Student: The target is the sulfurtransferase-like selenium metabolism protein YedF from Proteinivoraceae: MKTIDNSNLACPQPVINTKKAIEQGLPVISIVDNEIAKENVLKLCNKMGVEAKVDIKSSKFEIFISGVRGIVDHKVSDLEGVYLITSKVMGKGDDKLGEALMKAFIYTLSQREQAPRKIMLLNSGVFLAAENSQVISQLEEMKGKGTDITSCGTCLDFYQLEDKLAVGSVTNMYDIVENLATEKVITI

The starting binder is an antibody Fv: VH: QVQLVQSGAEVKKPGSSVKVSCKASGYTFTNFAISWVRQAPGQGLEYLGYIDVKDGSTNYNEKFKGRVTITADKSTSTAYMELSSLRSEDTAVYYCARGLLSDLLGISLSVWGQGTMVTVSS VL: DVVMTQSPLSLPVTLGQPASISCRSSQSLLNEFGWTGLNWFQQRPGQSPRRLIYKVSTRDSGVPDRFSGSGSGTDFTLKISRVEAEDVGVYYCMQNLHWPPTFGQGTKLEIK

Folding the sequences together gives this model.
């Protein structure tokens, strides 16, 4: 069993070190000292299909990483699907129809038993999470189920929505590309 | 109301350190970066660096790298700038400023704090 | 570092008259995606800076339309169509394309 102390290391080094250790053999203990590093290591473990358990000790996270994970323990509360929403309208054509279709899509998505794992809003899609959006309550419902809702920061700045984001957090092109490159992303 | 409120004026001796606070309110702290900019008396503006509050990453102007440390405390929505090995030429008003990191351009400076006068005298 | 040069450094203006401030960068501020990283700030006496314009010509929220920005590449201009008493202060250009961000020396706008 190998223990890796990633305390006081900046992103992305804790993930890099942990990945290398997993590739050399399980089990592995990865020690990190902040929640961002913990979440990134857990994301790595999920992507690699290995089991991870977190123990909190003295303001540090000890992440115990063991063999290949069975898939059965994420059922009713499981988050499923990664979405990239590129516009405030759904489909090309009439914009009034496209707006109505987007509302119906978001509502229907919010009513699924398995909420999305992640929604990335790009370009005019950022309006869906901004003040006066007609889908704010549905987005809040999905966030309450654990959905990670993110809006492109460059896009918020372009549309002058910097102070008008009502739901979720700000993301960047690195995060969007990472998801597109490593996840099965459904583009709307 | 979006607001950045900084700590009060400080008088320091050469060779010491100063830590200026910048408390944010009226917005989600983790959605923005916090930059630090200074202005010597009667002079222009000089950029020190930023912290991306979401992930804690920093970038410093090379002129100050090794002397400046920028941090943030998410639980109190407060950013800090610490400048060490102070010299008389570090006498300035220090501003925090909020902005977005753009993938297509650099850091914006959309909202500014009121400034903190730091005087370094021997 | 990119050097930002403003002209004039002192600008006395009669109330109601136009004012124009030039800013020149030592390098192009146009990136490979067609965006230009040039910003304008106003610092009124005794106050912190306030962003007026970003991306050359985009006025920030609450900025009067008498302020306009133009230019490209390395040459930029801030114009005030009719100077009002509240416009007294120092104006800075800033580039945010090249690391680190750098400011011009400032232009002090005074009435009369």
């Amino acid at each position: 069993m190998k223990t890796i102390d990633n305390s006081n290391l900046a992103c992305p080094q804790p993930v890099i070190n942990t990945k290398k250790a997993i590739e050399q053999g399980l089990p592995v203990i990865s020690i990190v000292d902040n929640e961002i590093a913990k979440e990134n290591v857990l994301k790595l473990c999920n992507k690699m299909g290995v089991e991870a358990k977190v123990d909190i000790k003295s303001s540090k996270f000890e992440i115990f990483i063991s063999g290949v994970r069975g898939i059965v323990d994420h059922k009713v509360s499981d988050l499923e699907g990664v979405y990239l929403i590129t516009s405030k309208v759904m489909g090309k054509g009439d914009d009034k129809l496209g707006e109505a279709l987007m509302k119906a899509f978001i509502y229907t998505l919010s009513q699924r038993e398995q909420a999305p794992r992640k929604i990335m809003l790009l370009n005019s899609g950022v309006f869906l999470a901004a003040e006066n959006s007609q889908v704010i309550s549905q987005l809040e419902e999905m966030k309450g189920k654990g959905t990670d809702i993110t809006s492109c920061g460059t896009c918020l700045d372009f549309y002058q929505l910097e102070d008008k984001l009502a739901v979720g957090s700000v993301t960047n092109m690195y995060d969007i590309v990472e998801n597109l490159a490593t996840e099965k992303v459904i583009t709307i | 109301q979006v607001q950045l409120v900084q700590s009060g004026a400080e008088v320091k001796k050469p060779g010491s350190s100063v830590k200026v606070s910048c408390k944010a309110s009226g917005y989600t702290f983790t959605n923005f970066a916090i930059s630090w900019v200074r202005q010597a008396p009667g002079q222009g503006l000089e950029y020190l660096g930023y912290i991306d509050v979401k992930d804690g990453s920093t970038n410093y102007n090379e002129k100050f790298k090794g002397r400046v440390t920028i941090t943030a405390d998410k639980s109190t929505s407060t950013a800090y700038m610490e400048l060490s090995s102070l010299r008389s030429e570090d006498t300035a008003v220090y501003y925090c400023a909020r902005g977005l990191l753009s993938d297509l351009l650099g850091i914006s400076l959309s909202v500014w704090g009121q400034g903190t006068m730091v005087t370094v005298s021997s | 570092d990119v050097v930002m040069t403003q002209s004039p450094l002192s600008l006395p203006v009669t109330l109601g008259q136009p004012a124009s401030i030039s800013c020149r960068s030592s390098q192009s501020l146009l990136n490979e995606f067609g965006w230009t990283g040039l910003n304008w700030f106003q610092q009124r006496p005794g106050q912190s800076p306030r962003r007026l314009i970003y991306k050359v010509s985009t006025r920030d929220s609450g900025v009067p339309d008498r302020f306009s920005g133009s230019g490209s590449g390395t040459d930029f201009t801030l114009k005030i169509s009719r100077v009002e008493a509240e416009d007294v202060g120092v104006y800075y250009c800033m580039q945010n394309l090249h690391w680190p961000p750098t400011f011009g020396q400032g232009t002090k706008l005074e009435i009369k």

Where do they meet?

Tutor: All structures and binding outcomes here are computed, not measured. Numbering runs sequentially along each chain, and binder residues are marked heavy or light.

The site centers on an acidic stretch of the target, including D157, E162 and D163. In CDR-H3, heavy R98 forms salt bridges with target E162 and D163, heavy L100 rests against D157, E162 and V170, and heavy D103 hydrogen-bonds to T154 and the M173 backbone. Heavy N31 and heavy K54 bond to the backbone of target V170, while the light chain reaches target T154, F158 and Q160.

Student: Call the best design so far the reference. How does a trial of heavy S57D with heavy I107T compare?

Tutor: It ranks about level, so the start remains the reference. Neither position, in CDR-H2 and CDR-H3 respectively, holds a lasting target contact before or after. Salt bridges appear elsewhere, from light R51 to target E162 and light K55 to target D157, without a clear gain.

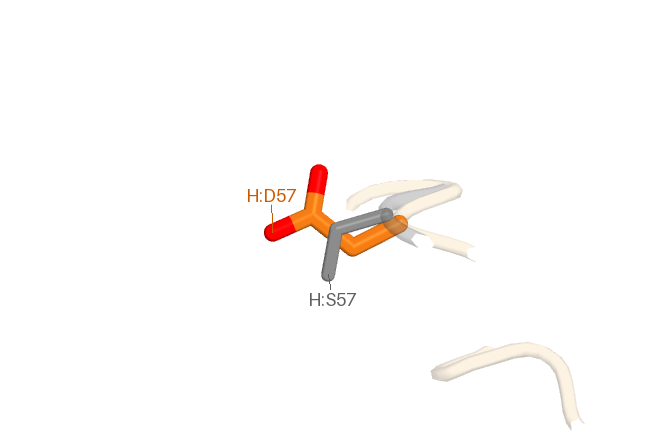
Heavy S57D is shown with the old side chain gray and the new one orange; target residues, blue in close-ups, are too distant to appear here. Dashes in these pictures mark polar contacts in a single prediction; the text follows the consensus of the predictions, so the two can differ.

Student: What about heavy D55L?

Tutor: The calculation has no real preference, and the reference stays. This CDR-H2 position makes no steady contact as aspartate or leucine, which may be why losing the charge matters little. The bridge from light K55 to target D157 appears again.

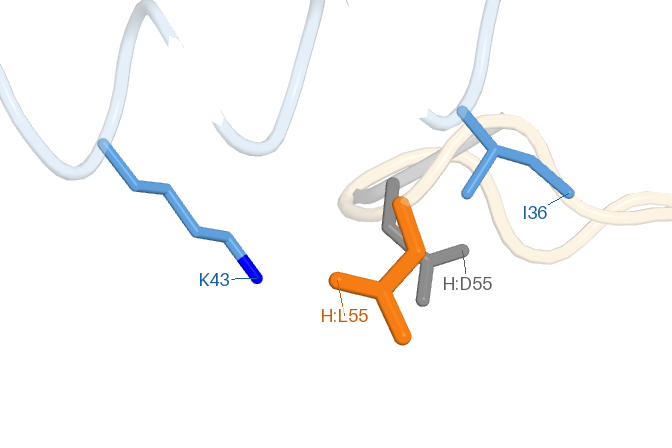
Heavy D55L is shown with target I36 and K43.

Student: And heavy D55Y with heavy S102Y?

Tutor: That pair is strongly disfavored by the calculation. In the reference, heavy D55 has no stable partner on the target, and heavy S102 in CDR-H3 only grazes target T154. The variant cannot be placed reliably, so its contacts are unknown. A bulky ring might crowd the interface, but neither substitution is tested alone.

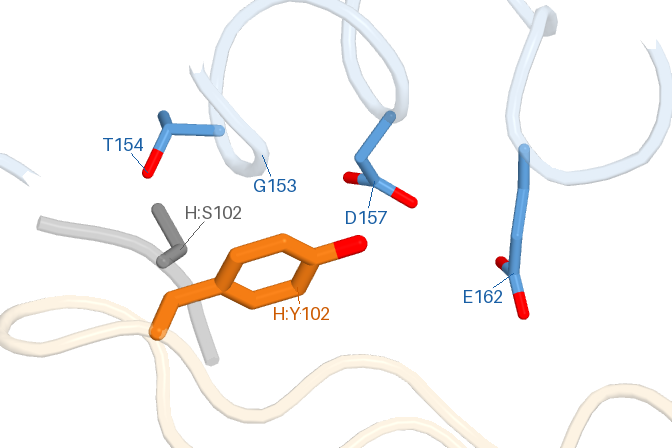
Heavy S102Y is shown with target G153, T154, D157 and E162.

Student: How do heavy S102I and heavy I107P fare?

Tutor: They rank better, and this variant becomes the reference. Heavy I102 packs against target T154 and D157, where serine only brushed T154, while heavy P107 makes no steady contact. Light K55 gains its bridge to target D157, though heavy L104 loses its packing on target T154 and light W35 loses target F158. Isoleucine plausibly covers the target helix better, and proline may stiffen the loop, but the credit belongs to the pair.

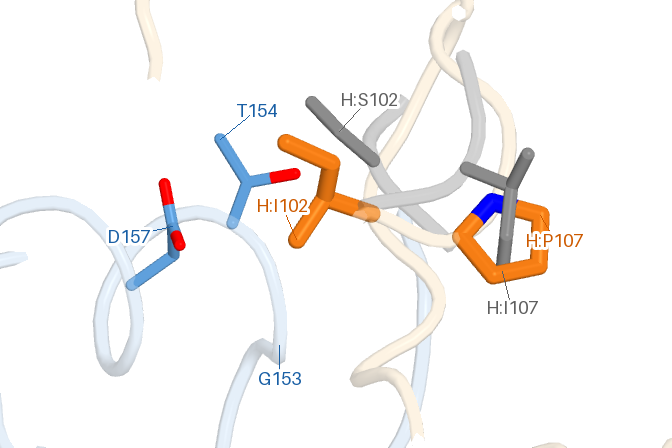
Heavy S102I and heavy I107P are shown with target G153, T154 and D157.

Student: What happens with heavy R98D and heavy L101I?

Tutor: The variant scores far below the reference and is set aside. Heavy R98 had bridged target E162 and D163, while heavy L101 only skimmed target G153. No dependable pose emerges afterward. Putting a negative charge beside those carboxylates is the likely problem, although the trial does not isolate it.

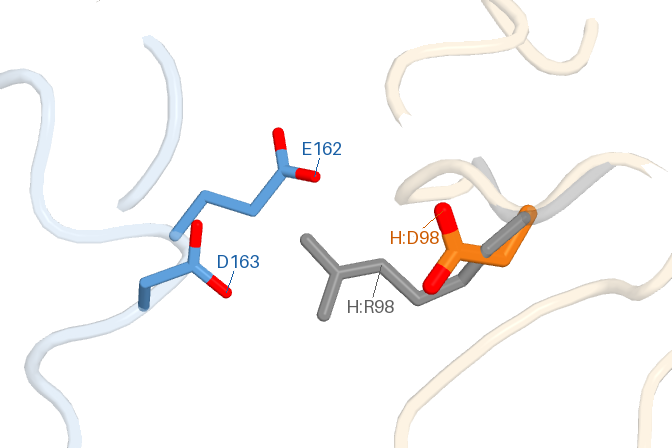
Heavy R98D is shown with target E162 and D163, with the variant laid onto the earlier design's pose.

Student: And heavy R98I with heavy I102Y?

Tutor: This ranks far worse too, with no trustworthy placement on the target. Isoleucine cannot make the salt bridges of heavy R98, and tyrosine replaces a side chain that fitted against target T154 and D157. Either could be responsible: losing that arginine and putting tyrosine at heavy 102 each appeared in another strongly disfavored pair.

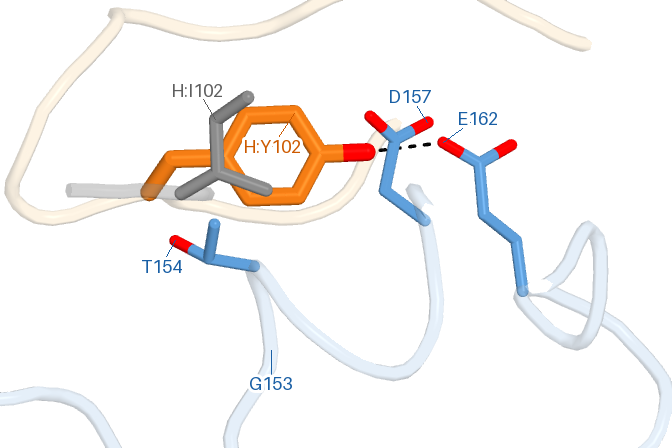
Heavy I102Y is shown with target G153, T154, D157 and E162.

Student: What does heavy N31L with heavy D103S do?

Tutor: It is computed to be highly unfavorable. Heavy N31, in CDR-H1, had nestled against target S169 and V170 and bonded to the V170 backbone, while heavy D103 held target T154 and M173. The new arrangement is too uncertain to read. Leucine's side chain cannot hydrogen-bond and serine has less reach than aspartate, so lost polar anchoring is a reasonable guess.

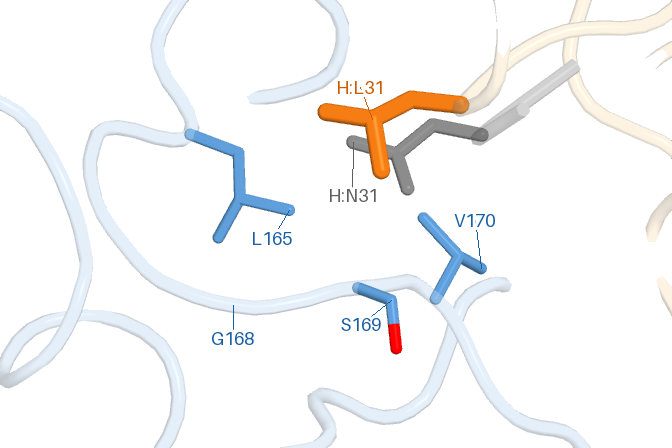
Heavy N31L is shown with target L165, G168, S169 and V170.

Student: How about heavy F32Y alone?

Tutor: It is inferior by the score, so phenylalanine stays. Both rings lie against target E162, and tyrosine adds a hydrogen bond to that residue's backbone. The contacts do not explain the decline. Perhaps taking the hydroxyl out of water costs more than the bond returns.

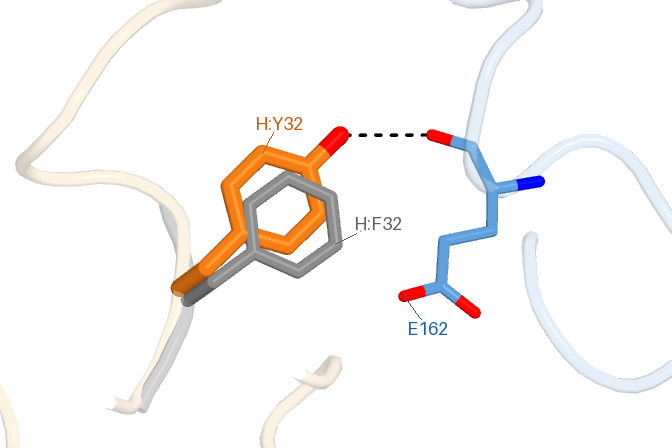
Heavy F32Y is shown with target E162, with the old binder laid onto the new pose.

Student: What comes of heavy L104F with light Y54T?

Tutor: The calculation favors this pair, and both substitutions enter the reference. Heavy 104 has no persistent target contact on either side of this comparison. Light Y54, a framework residue, had lightly touched target D157 and Q160, and threonine has no steady contact. Elsewhere, heavy R98 now packs against target E162. The interface may settle differently, but the contacts give no clear cause.

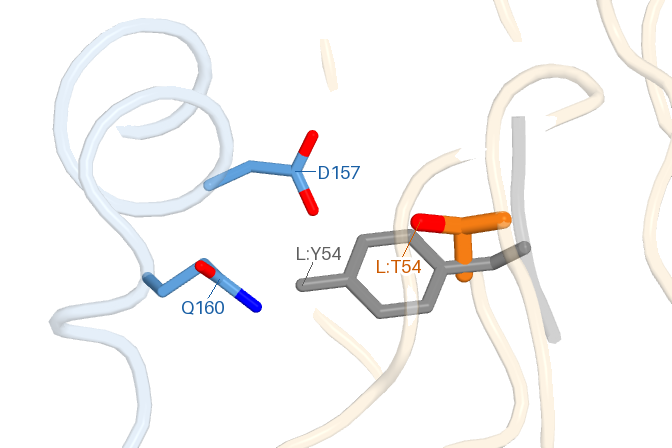
Light Y54T is shown with target D157 and Q160.

Student: And the substitution heavy G99S?

Tutor: It scores above the reference and is carried forward. Neither glycine nor serine holds a target contact, so the effect appears indirect. Serine allows fewer backbone conformations and might steady CDR-H3 between heavy R98 and heavy L100.

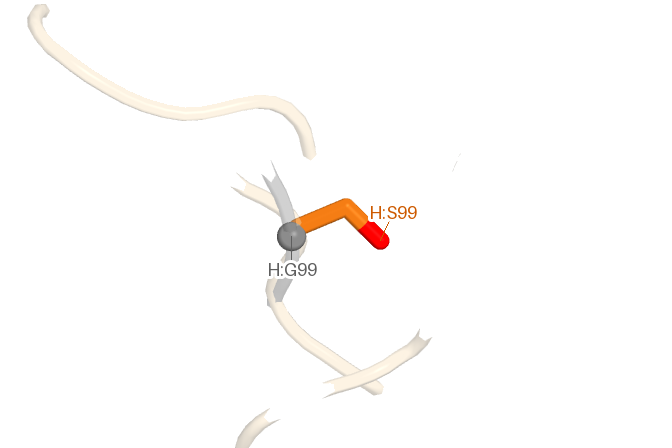
Heavy G99S is shown with the old binder laid onto the new pose and no target residue near enough to draw.

Student: How does heavy L100K with heavy I102V rank?

Tutor: Far worse, so neither is kept. Heavy L100 had packed against target L156, D157, E162 and V170. Lysine forms salt bridges with the two acids but gives up the nonpolar L156 and V170. Target E162 also loses its packing with heavy R98 and its hydrogen bond from heavy S110. Heavy V102 keeps isoleucine's partners, so suspicion falls on lysine, without proof. Charge pairing may be a poor exchange for hydrophobic fit here.

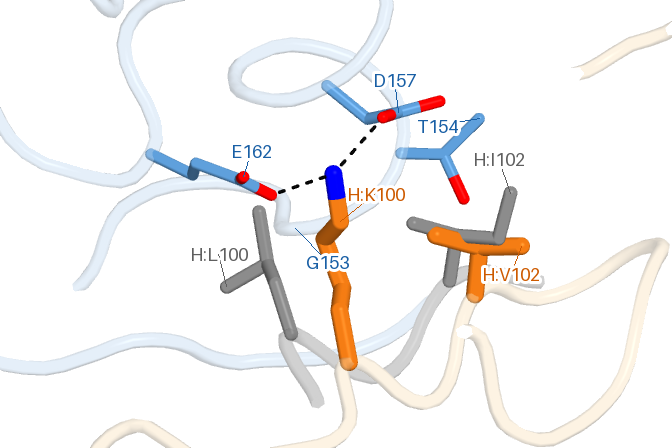
Heavy L100K and heavy I102V are shown with target G153, T154, D157 and E162, with the old binder laid onto the new pose.

Student: What about heavy L100F?

Tutor: That is disfavored by the calculation, and leucine remains. Phenylalanine keeps leucine's partners and also reaches target G153. However, heavy N31 slips off target S169, and target E162 again loses the heavy R98 packing and the heavy S110 bond. The larger ring seems to fit at its neighbors' expense.

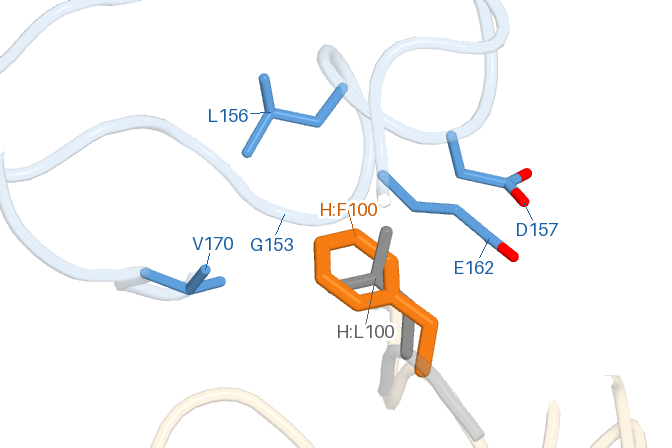
Heavy L100F is shown with target G153, L156, D157, E162 and V170.

Student: And a trial of heavy I102R with light T58I?

Tutor: It scores below the reference and is dropped. Heavy R102 still lies on target T154 and D157, adding contact with G153 and a salt bridge to D157. Light 58, in CDR-L2, just grazes target Q160 either way. Immobilizing and desolvating arginine might outweigh the bridge, but the light substitution could also contribute.

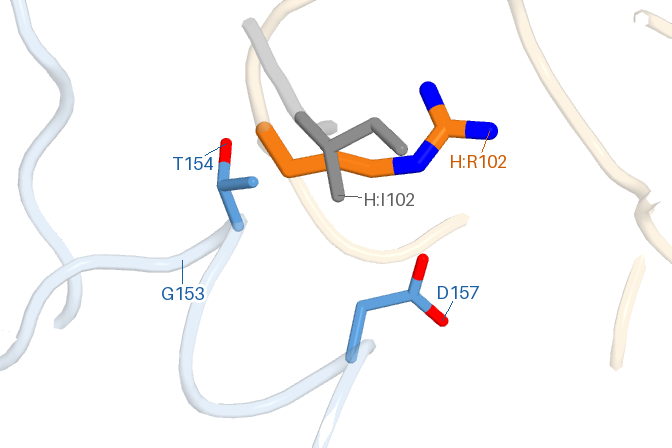
Heavy I102R is shown with target G153, T154 and D157.

Student: What does heavy D103N give?

Tutor: It is computed to be unfavorable, so aspartate stays. Asparagine preserves the hydrogen bonds to target T154 but loses both the packing on target M173 and the bond to its backbone. This suggests that a carboxylate suits that backbone better than a neutral amide of similar size.

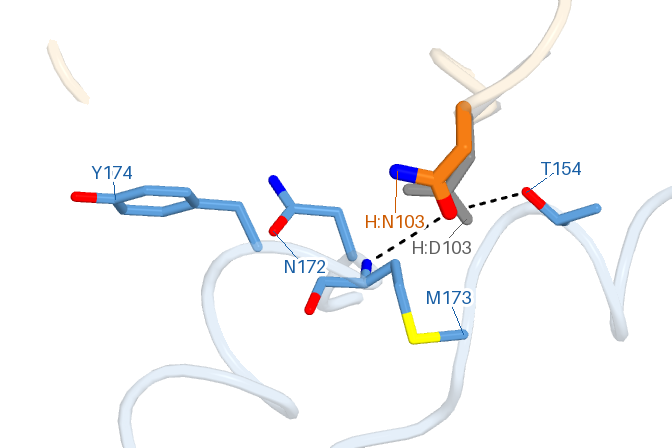
Heavy D103N is shown with target T154, N172, M173 and Y174.

Student: Which design ranks best overall?

Tutor: The one carrying heavy G99S, S102I, L104F and I107P with light Y54T. It is far superior to the start by the score, and its interface is predicted with confidence. Its sequence is: VH: QVQLVQSGAEVKKPGSSVKVSCKASGYTFTNFAISWVRQAPGQGLEYLGYIDVKDGSTNYNEKFKGRVTITADKSTSTAYMELSSLRSEDTAVYYCARSLLIDFLGPSLSVWGQGTMVTVSS VL: DVVMTQSPLSLPVTLGQPASISCRSSQSLLNEFGWTGLNWFQQRPGQSPRRLITKVSTRDSGVPDRFSGSGSGTDFTLKISRVEAEDVGVYYCMQNLHWPPTFGQGTKLEIK

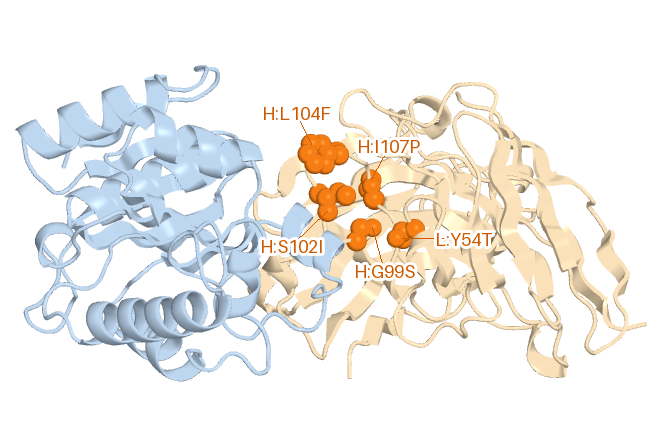
The whole final complex is shown with the target pale blue, the binder pale orange and the side chains that differ from the start as orange spheres.

Student: So what does this target want from a binder?

Tutor: The predictions favor positive charges around its acids, with aliphatic packing between them. In the best design, heavy R98 bridges target E162 and D163, light R51 bridges E162, and light K55 bridges D157. Leucine is preferred at heavy 100, reaching target L156 and V170, and isoleucine at heavy 102 covers target T154 and D157. Heavy F104 and light W35 also rest on target T154 in that model.

For polar anchors, the favored design keeps aspartate at heavy 103 for target T154 and M173, and heavy N31 and K54 for the target V170 backbone. Serine is preferred to glycine at heavy 99, despite having no steady contact.

The predictions argue against tyrosine at heavy 32, phenylalanine at heavy 100 and asparagine at heavy 103. On the weaker evidence of paired substitutions, they also discourage replacing heavy R98 or N31, putting lysine at heavy 100, or putting tyrosine or arginine at heavy 102. They favor preserving the fit around target E162 over simply adding a hydrogen bond or salt bridge.